Replacements in a nanobody against a DUF559 domain-containing protein

The starting design is a 126-residue nanobody (VHH) that sits with all three CDR loops against a largely helical patch of its target, a DUF559 domain-containing protein from Pseudomonadota. Every structure and binding outcome here is computed rather than measured.

Target sequence: MVPADAKLLKQAKSLRKRSTDAENCLWYYLRAHQLKGYKFKRQVPIGNYIVDFVCIQRKLIVELDGGQHLLNKEYDKDRSAYFSTLSYKVLRFWSDDVLLRTGDVLESIVRCLEES

Starting nanobody: QVQLVESGGGLVQAGGSLRLSCAVSGRTSSTRIVGWFRQAPGKEREFVAGIYWLIELPYVADSAKGRFTISRDNAKNSVYLQMDSLKPEDTALYYCAASTSGPGSLLISVSEADYWGQGTQVTVSS

Modelled complex:
């Protein structure tokens, strides 16, 4: 009984830490115009939502996902539809992909920024 | 369709520096990662350093950390390997390699390379 609860709590803390680490990792590469000169901001309110990262000039939103979306699929659909009405593109990445395949994530972001 | 031509190899004394160049030509738009491998006599070819072509993000083998730097010159379609604090153990034939494979494939093993150069010899004397 109690050992199962302790194991689940440890797993939840680990997932939250990796999500925070992934946000810090990605920001390290996006800040100060480091990524091909594009300017990103983080934790920016757009409408009723707060986005993880945004390049306003290219209308690109980047969102990180820690794996908690299974129960929030309709919220995420509504959120994406809203941003689409504002001509924003939304890229989503798993936190583990940011941490383990950082170059691939950054490559995808730049390809999206350079699409007209 | 991608062609790779190395240059800059030679003889150098221990503690010295060399800069290797890899000129990339042909269908360079399909190039995803360019990197360096080396092969010492009697040993298997091993990864040294790589760089994502588009975002210019470098990565290096543990044996090269702090001593070797990989970079790209966009204007010349070239990739450089700056080798500092050279040791006799760095003596090898150095190969430029390129991958055109999609995401998820890092150029860190021989099997991941789609194109190879002819190699350039680096000899570090004691």

Numbering is sequential along each chain, not by an antibody scheme. In CDR1, binder Arg32 forms salt bridges with target Asp104 and Glu107. In CDR2, Tyr52 rests on target Gly103 and hydrogen-bonds to Asp104, while Leu54 touches target Val110 and makes a backbone hydrogen bond to Lys36. Binder Ile55 lies against target Gly103, Leu106, Glu107 and Val110, and binder Leu57 against target Tyr29. From CDR3, Pro103 and Gly104 meet target Asp104. Each trial makes replacements in the baseline, the best nanobody so far.

Trial 1. Basically, p.Leu106Gly/p.Ile108Leu pushes predicted binding sharply downward. Neither binder residue has a steady target contact beforehand, and the variant cannot be placed reliably, so contacts do not explain the loss. Glycine may loosen CDR3, but its effect is not isolated.

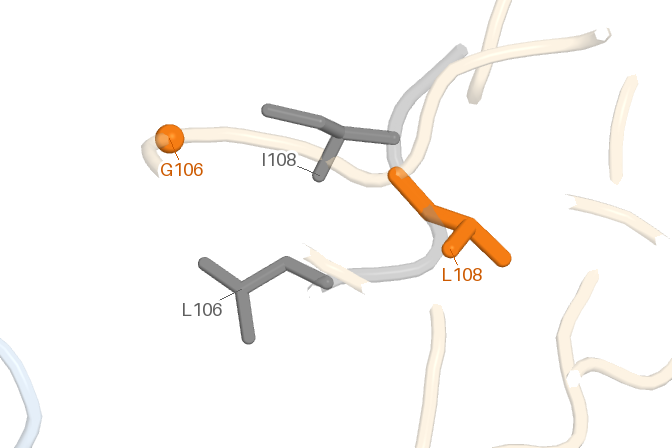
Close-up of p.Leu106Gly/p.Ile108Leu laid onto the earlier pose, with old side chains gray and new ones orange; target residues, blue in close-ups, are too distant to appear here. The close-ups each come from a single predicted structure, whose polar contacts are dashed; some don't hold up in repeat predictions, and the text doesn't count them.

Trial 2. Versus the baseline, p.Tyr52Trp/p.Ser109Thr is predicted to bind better. Binder Trp52 keeps the contact with target Gly103 and trades the hydrogen bond to Asp104 for packing against Glu107, while binder position 109 stays without a steady partner. The pose shifts: binder Leu54 gains target Glu107, binder Glu56 reaches target Lys36, and binder Gly104 moves its backbone hydrogen bond from target Asp104 to Gly103. Binder Arg32 and Ile55 lose some packing. The broader indole ring may reseat the loops, though neither replacement is tested alone. Both are carried forward.

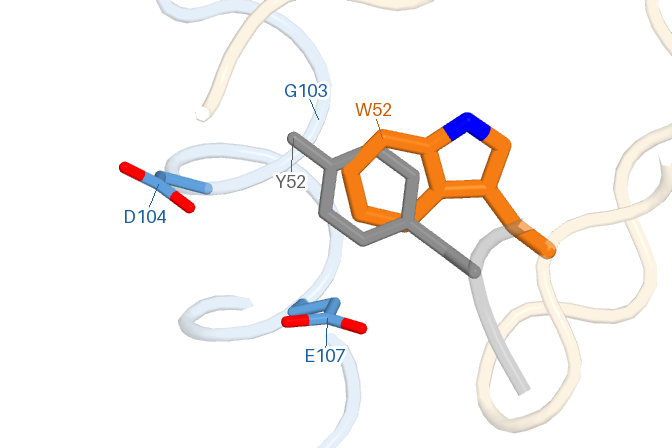
The p.Tyr52Trp replacement with target Gly103, Asp104 and Glu107.

Trial 3. The computed verdict on p.Leu107Glu is improved binding. This CDR3 position has no steady target contact as leucine or glutamate, so the contacts leave the gain unexplained. A charged side chain may suit the loop's surroundings better. The replacement joins the baseline.

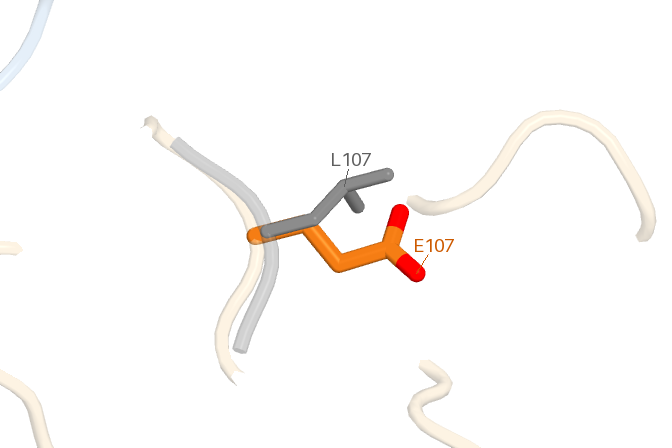
The p.Leu107Glu replacement, with no target residue near enough to draw.

Trial 4. The p.Arg32Lys/p.Ile55Ala variant looks, in the model, like a far worse binder than the baseline. Binder Lys32 keeps the salt bridge to target Asp104 but not to Glu107. Binder Ala55 makes a backbone hydrogen bond to target Glu107, as Leu54 now does, but gives up isoleucine's packing against target Leu35, Leu106, Glu107 and Val110. Binder Glu56 and Gly104 also lose contacts. Either replacement could be responsible.

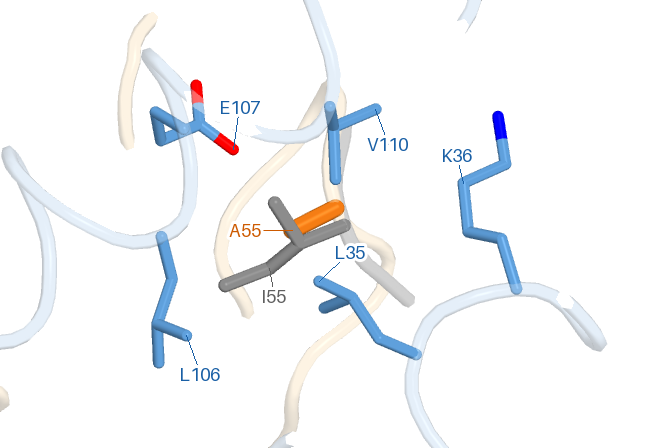
The p.Ile55Ala replacement with target Leu35, Lys36, Leu106, Glu107 and Val110.

Trial 5. The pair p.Arg32Gln/p.Leu106Gly pushes expected binding steeply downward. In the baseline, binder Arg32 pairs with target Asp104 and Glu107, and binder Leu106 now rests on target Tyr29 and Thr102. The variant has no dependable placement. Losing the positive charge, the leucine side chain or both plausibly accounts for the drop.

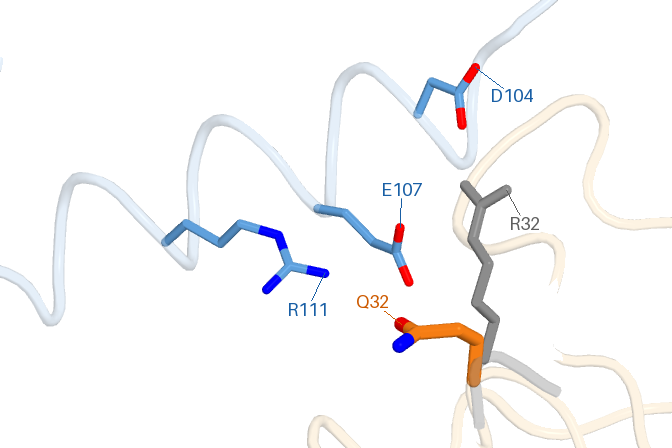
The p.Arg32Gln replacement laid onto the earlier pose, with target Asp104, Glu107 and Arg111.

Trial 6. Versus the baseline, p.Leu57Trp/p.Gly104Glu is modelled to bind worse. Binder Trp57 retains target Tyr29 and adds Gln34. Binder Glu104, however, only grazes target Leu100, where glycine made backbone hydrogen bonds with target Gly103 and Asp104. Binder Ile55 also loses target Leu35, and binder Leu106 loses target Thr102. An acidic side chain may be unwelcome near target Asp104, although the tryptophan could contribute too.

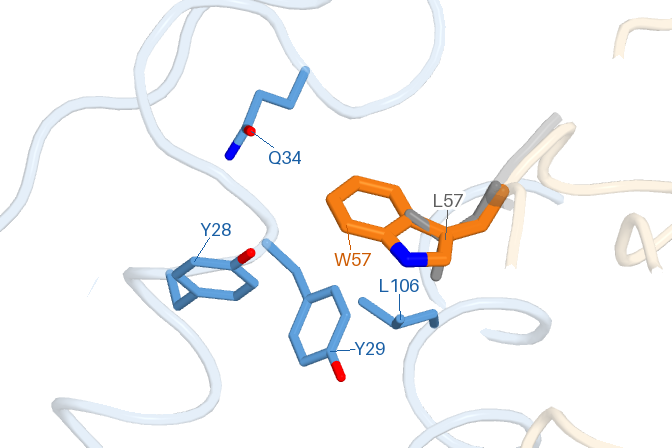
The p.Leu57Trp replacement with target Tyr28, Tyr29, Gln34 and Leu106.

Trial 7. The verdict on p.Leu57Gly/p.Pro103Ala is greatly reduced predicted binding. Beforehand, binder Leu57 leans on target Tyr29 and binder Pro103 brushes target Arg101 and Asp104. Afterward, the pose is too uncertain to read. Both replacements allow more backbone freedom, which may compound the loss of leucine's packing surface.

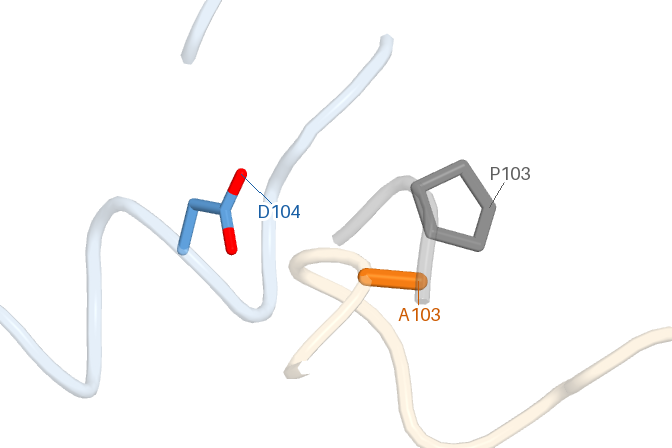
The p.Pro103Ala replacement laid onto the earlier pose, with target Asp104.

Trial 8. The p.Arg32His/p.Pro103Val variant is predicted to be a much poorer binder than the baseline. Binder His32 touches and hydrogen-bonds to target Glu107, but arginine's salt bridges are gone. Binder Val103 remains as peripheral as proline was. Nearby, binder Gly104 loses its backbone bonds to target Gly103 and Asp104, while binder Ser105 gains one to target Leu100. Histidine, shorter and mostly neutral, probably matches the acidic patch poorly, though valine may also disturb CDR3.

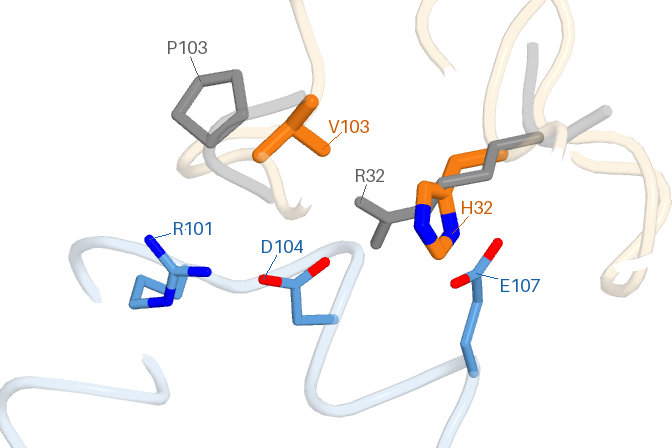
The p.Arg32His/p.Pro103Val replacements with target Arg101, Asp104 and Glu107.

Trial 9. Basically, p.Ile55Ala sends modelled binding far downward. Isoleucine fills a largely hydrophobic patch formed by target Leu35, Leu106, Glu107 and Val110, and with alanine no reliable pose emerges. This replacement is damaging by itself, presumably because a methyl group cannot cover that surface, and it could suffice to explain trial 4.

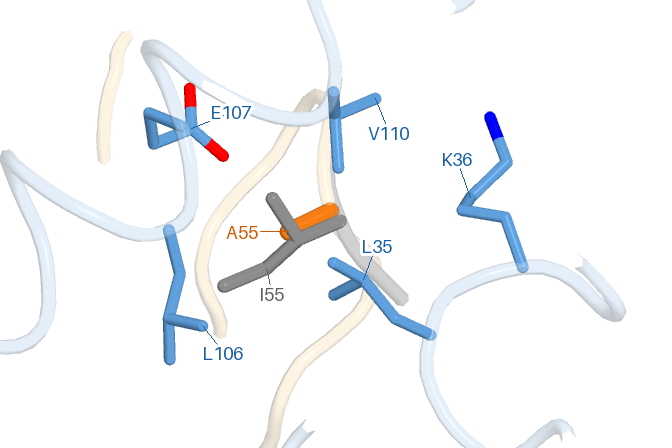
The p.Ile55Ala replacement beside target Leu35, Lys36, Leu106, Glu107 and Val110.

Trial 10. Versus the baseline, p.Arg32Lys is expected to bind far worse. Lysine keeps the salt bridges to target Asp104 and Glu107, so the contacts do not explain the loss. Positive charge alone appears insufficient. Arginine's flat guanidinium group may span the carboxylates with better hydrogen-bond geometry, which would also fit the glutamine and histidine results.

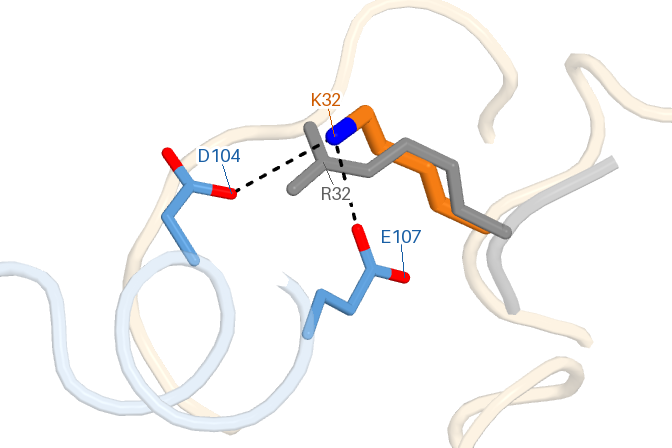
The p.Arg32Lys replacement with target Asp104 and Glu107.

Trial 11. The computed verdict on p.Leu57Phe/p.Gly104Leu is strongly reduced binding. Binder Phe57 still meets target Tyr29, binder Leu104 keeps the backbone bonds with target Gly103 and Asp104, and binder Pro103 gains packing against target Arg101. Nothing in these contacts accounts for the drop. Extra bulk at either position may introduce strain, as it might in trial 6.

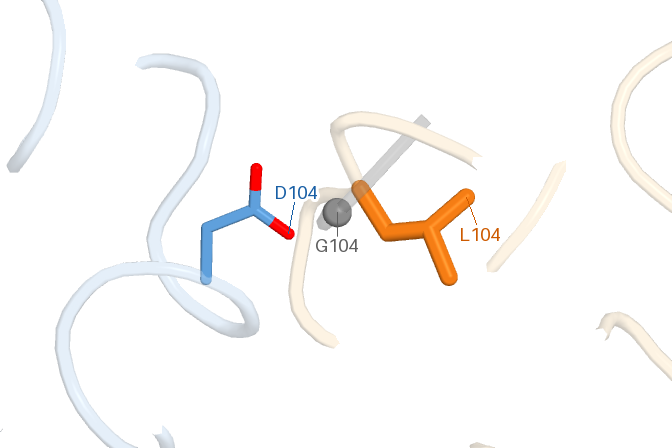
The p.Gly104Leu replacement with target Asp104.

Trial 12. The p.Trp53Phe/p.Tyr59Ile variant looks, by prediction, like a better binder than the baseline. Binder position 53 has no steady target contact before or after, and position 59 merely loses a faint touch on target Tyr29. The gain has no evident contact explanation, though smaller side chains might help CDR2 settle. Both replacements enter the baseline, with their separate contributions unknown.

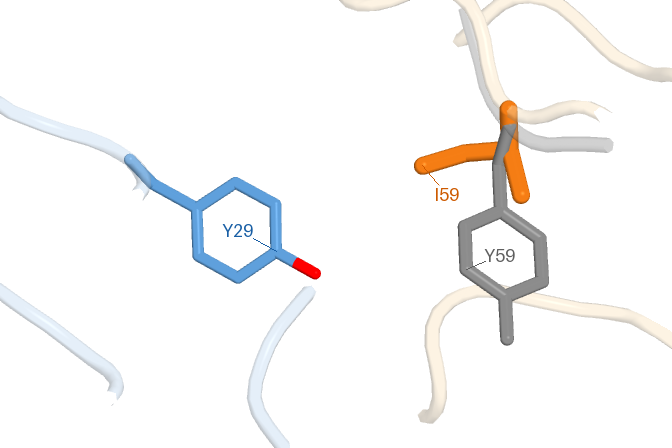
The p.Tyr59Ile replacement with target Tyr29.

Trial 13. On this updated baseline, p.Arg32Lys/p.Ile55Ala pushes predicted binding sharply downward. Binder Lys32 bridges only to target Asp104. Binder Ala55 touches target Glu107 and makes a backbone hydrogen bond to it, but no longer reaches Leu35, Leu106 or Val110. Binder Leu54 also loses its bond to target Lys36. The result agrees with the separate tests of these replacements.

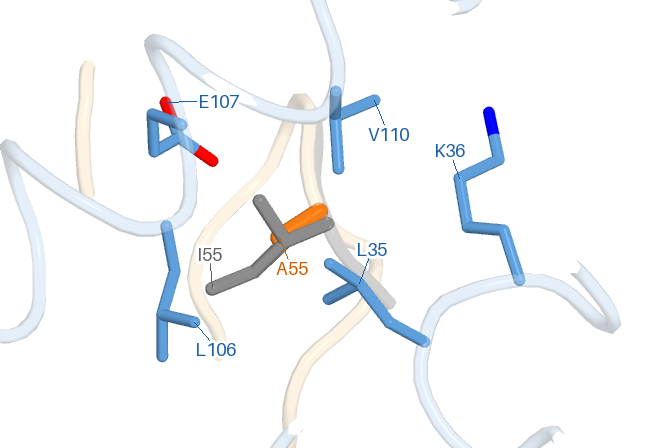
The p.Ile55Ala replacement shown with target Leu35, Lys36, Leu106, Glu107 and Val110.

Trial 14. Versus the baseline, p.Thr31Tyr/p.Ile55Ala is computed to bind much worse. Binder position 31, previously without a steady partner, gains a backbone hydrogen bond to target Arg111. Binder Ala55 bonds through its backbone to target Glu107 but packs only against target Leu106. Binder Arg32 exchanges its salt bridge with target Glu107 for packing there and hydrogen bonds to Asp104 and Ser108, while binder Leu106 leaves target Tyr29 and Thr102. The added polar contacts apparently cannot make up for these losses.

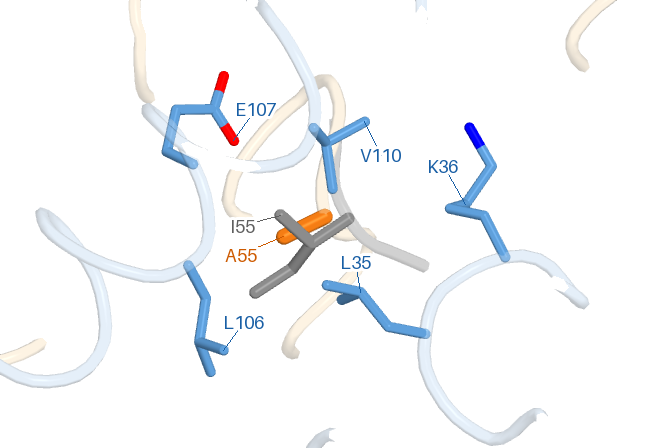
The p.Ile55Ala replacement near target Leu35, Lys36, Leu106, Glu107 and Val110.

Trial 15. The verdict on p.Leu54Tyr/p.Glu56Tyr is a large reduction in expected binding. Binder Tyr54 retains target Lys36, Val110 and Arg111, loses Glu107, and adds a hydrogen bond to Glu114. Binder Tyr56 has no lasting contact, whereas glutamate lay against target Lys36 and formed a salt bridge with it. Losing that charge pair is a plausible cause, though it is not isolated.

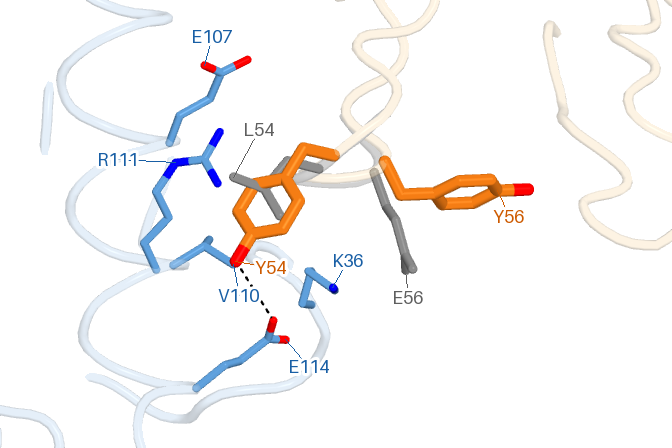
The p.Leu54Tyr/p.Glu56Tyr replacements with target Lys36, Glu107, Val110, Arg111 and Glu114.

Trial 16. The p.Ser101Gln/p.Leu106Gly variant looks, in the model, like a far weaker binder than the baseline. Binder position 101 has no steady contact either way, while Gly106 gives up leucine's packing against target Tyr29 and Thr102. Every variant carrying this glycine fares badly, although it is never tested alone. Because trial 1 precedes that packing, leucine may also support the shape of CDR3.

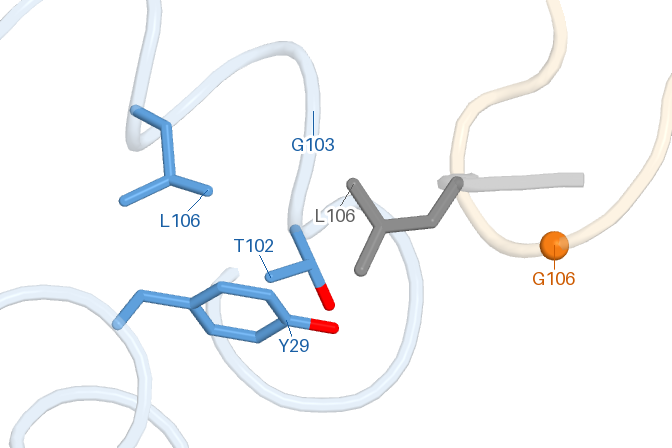
The p.Leu106Gly replacement with target Tyr29, Thr102, Gly103 and Leu106.

The best design overall is the baseline from trial 12, carrying p.Tyr52Trp/p.Trp53Phe/p.Tyr59Ile/p.Leu107Glu/p.Ser109Thr. It is predicted to bind far better than the starting design, and its interface is modelled with confidence.

Final nanobody: QVQLVESGGGLVQAGGSLRLSCAVSGRTSSTRIVGWFRQAPGKEREFVAGIWFLIELPIVADSAKGRFTISRDNAKNSVYLQMDSLKPEDTALYYCAASTSGPGSLEITVSEADYWGQGTQVTVSS

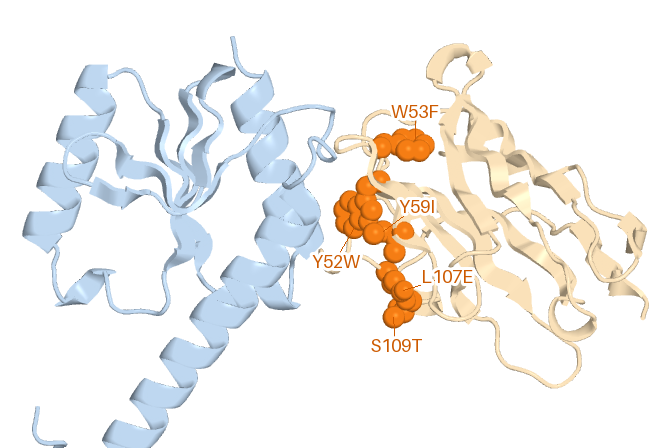
The whole final complex, with the target pale blue, the binder pale orange and side chains that differ from the start as orange spheres.

The predictions favor, most clearly, arginine at binder position 32 against target Asp104 and Glu107, and isoleucine at 55 against target Leu35, Leu106 and Val110. Paired trials give less direct support for the rest of the interface: binder Trp52 over target Gly103 and Glu107, binder Leu54 along target Glu107, Val110 and Arg111, and an acidic residue at 56 facing target Lys36. They also favor leucines at binder 57 and 106 around target Tyr29, and glycine at binder 104, where the backbones meet. Gains can come from positions without steady contacts, as with glutamate at binder 107. The predictions argue against shrinking binder Ile55 or exchanging Arg32, even for lysine, and more tentatively against glycine at 57 or 106, added bulk at 57 or 104, and tyrosines at 54 and 56.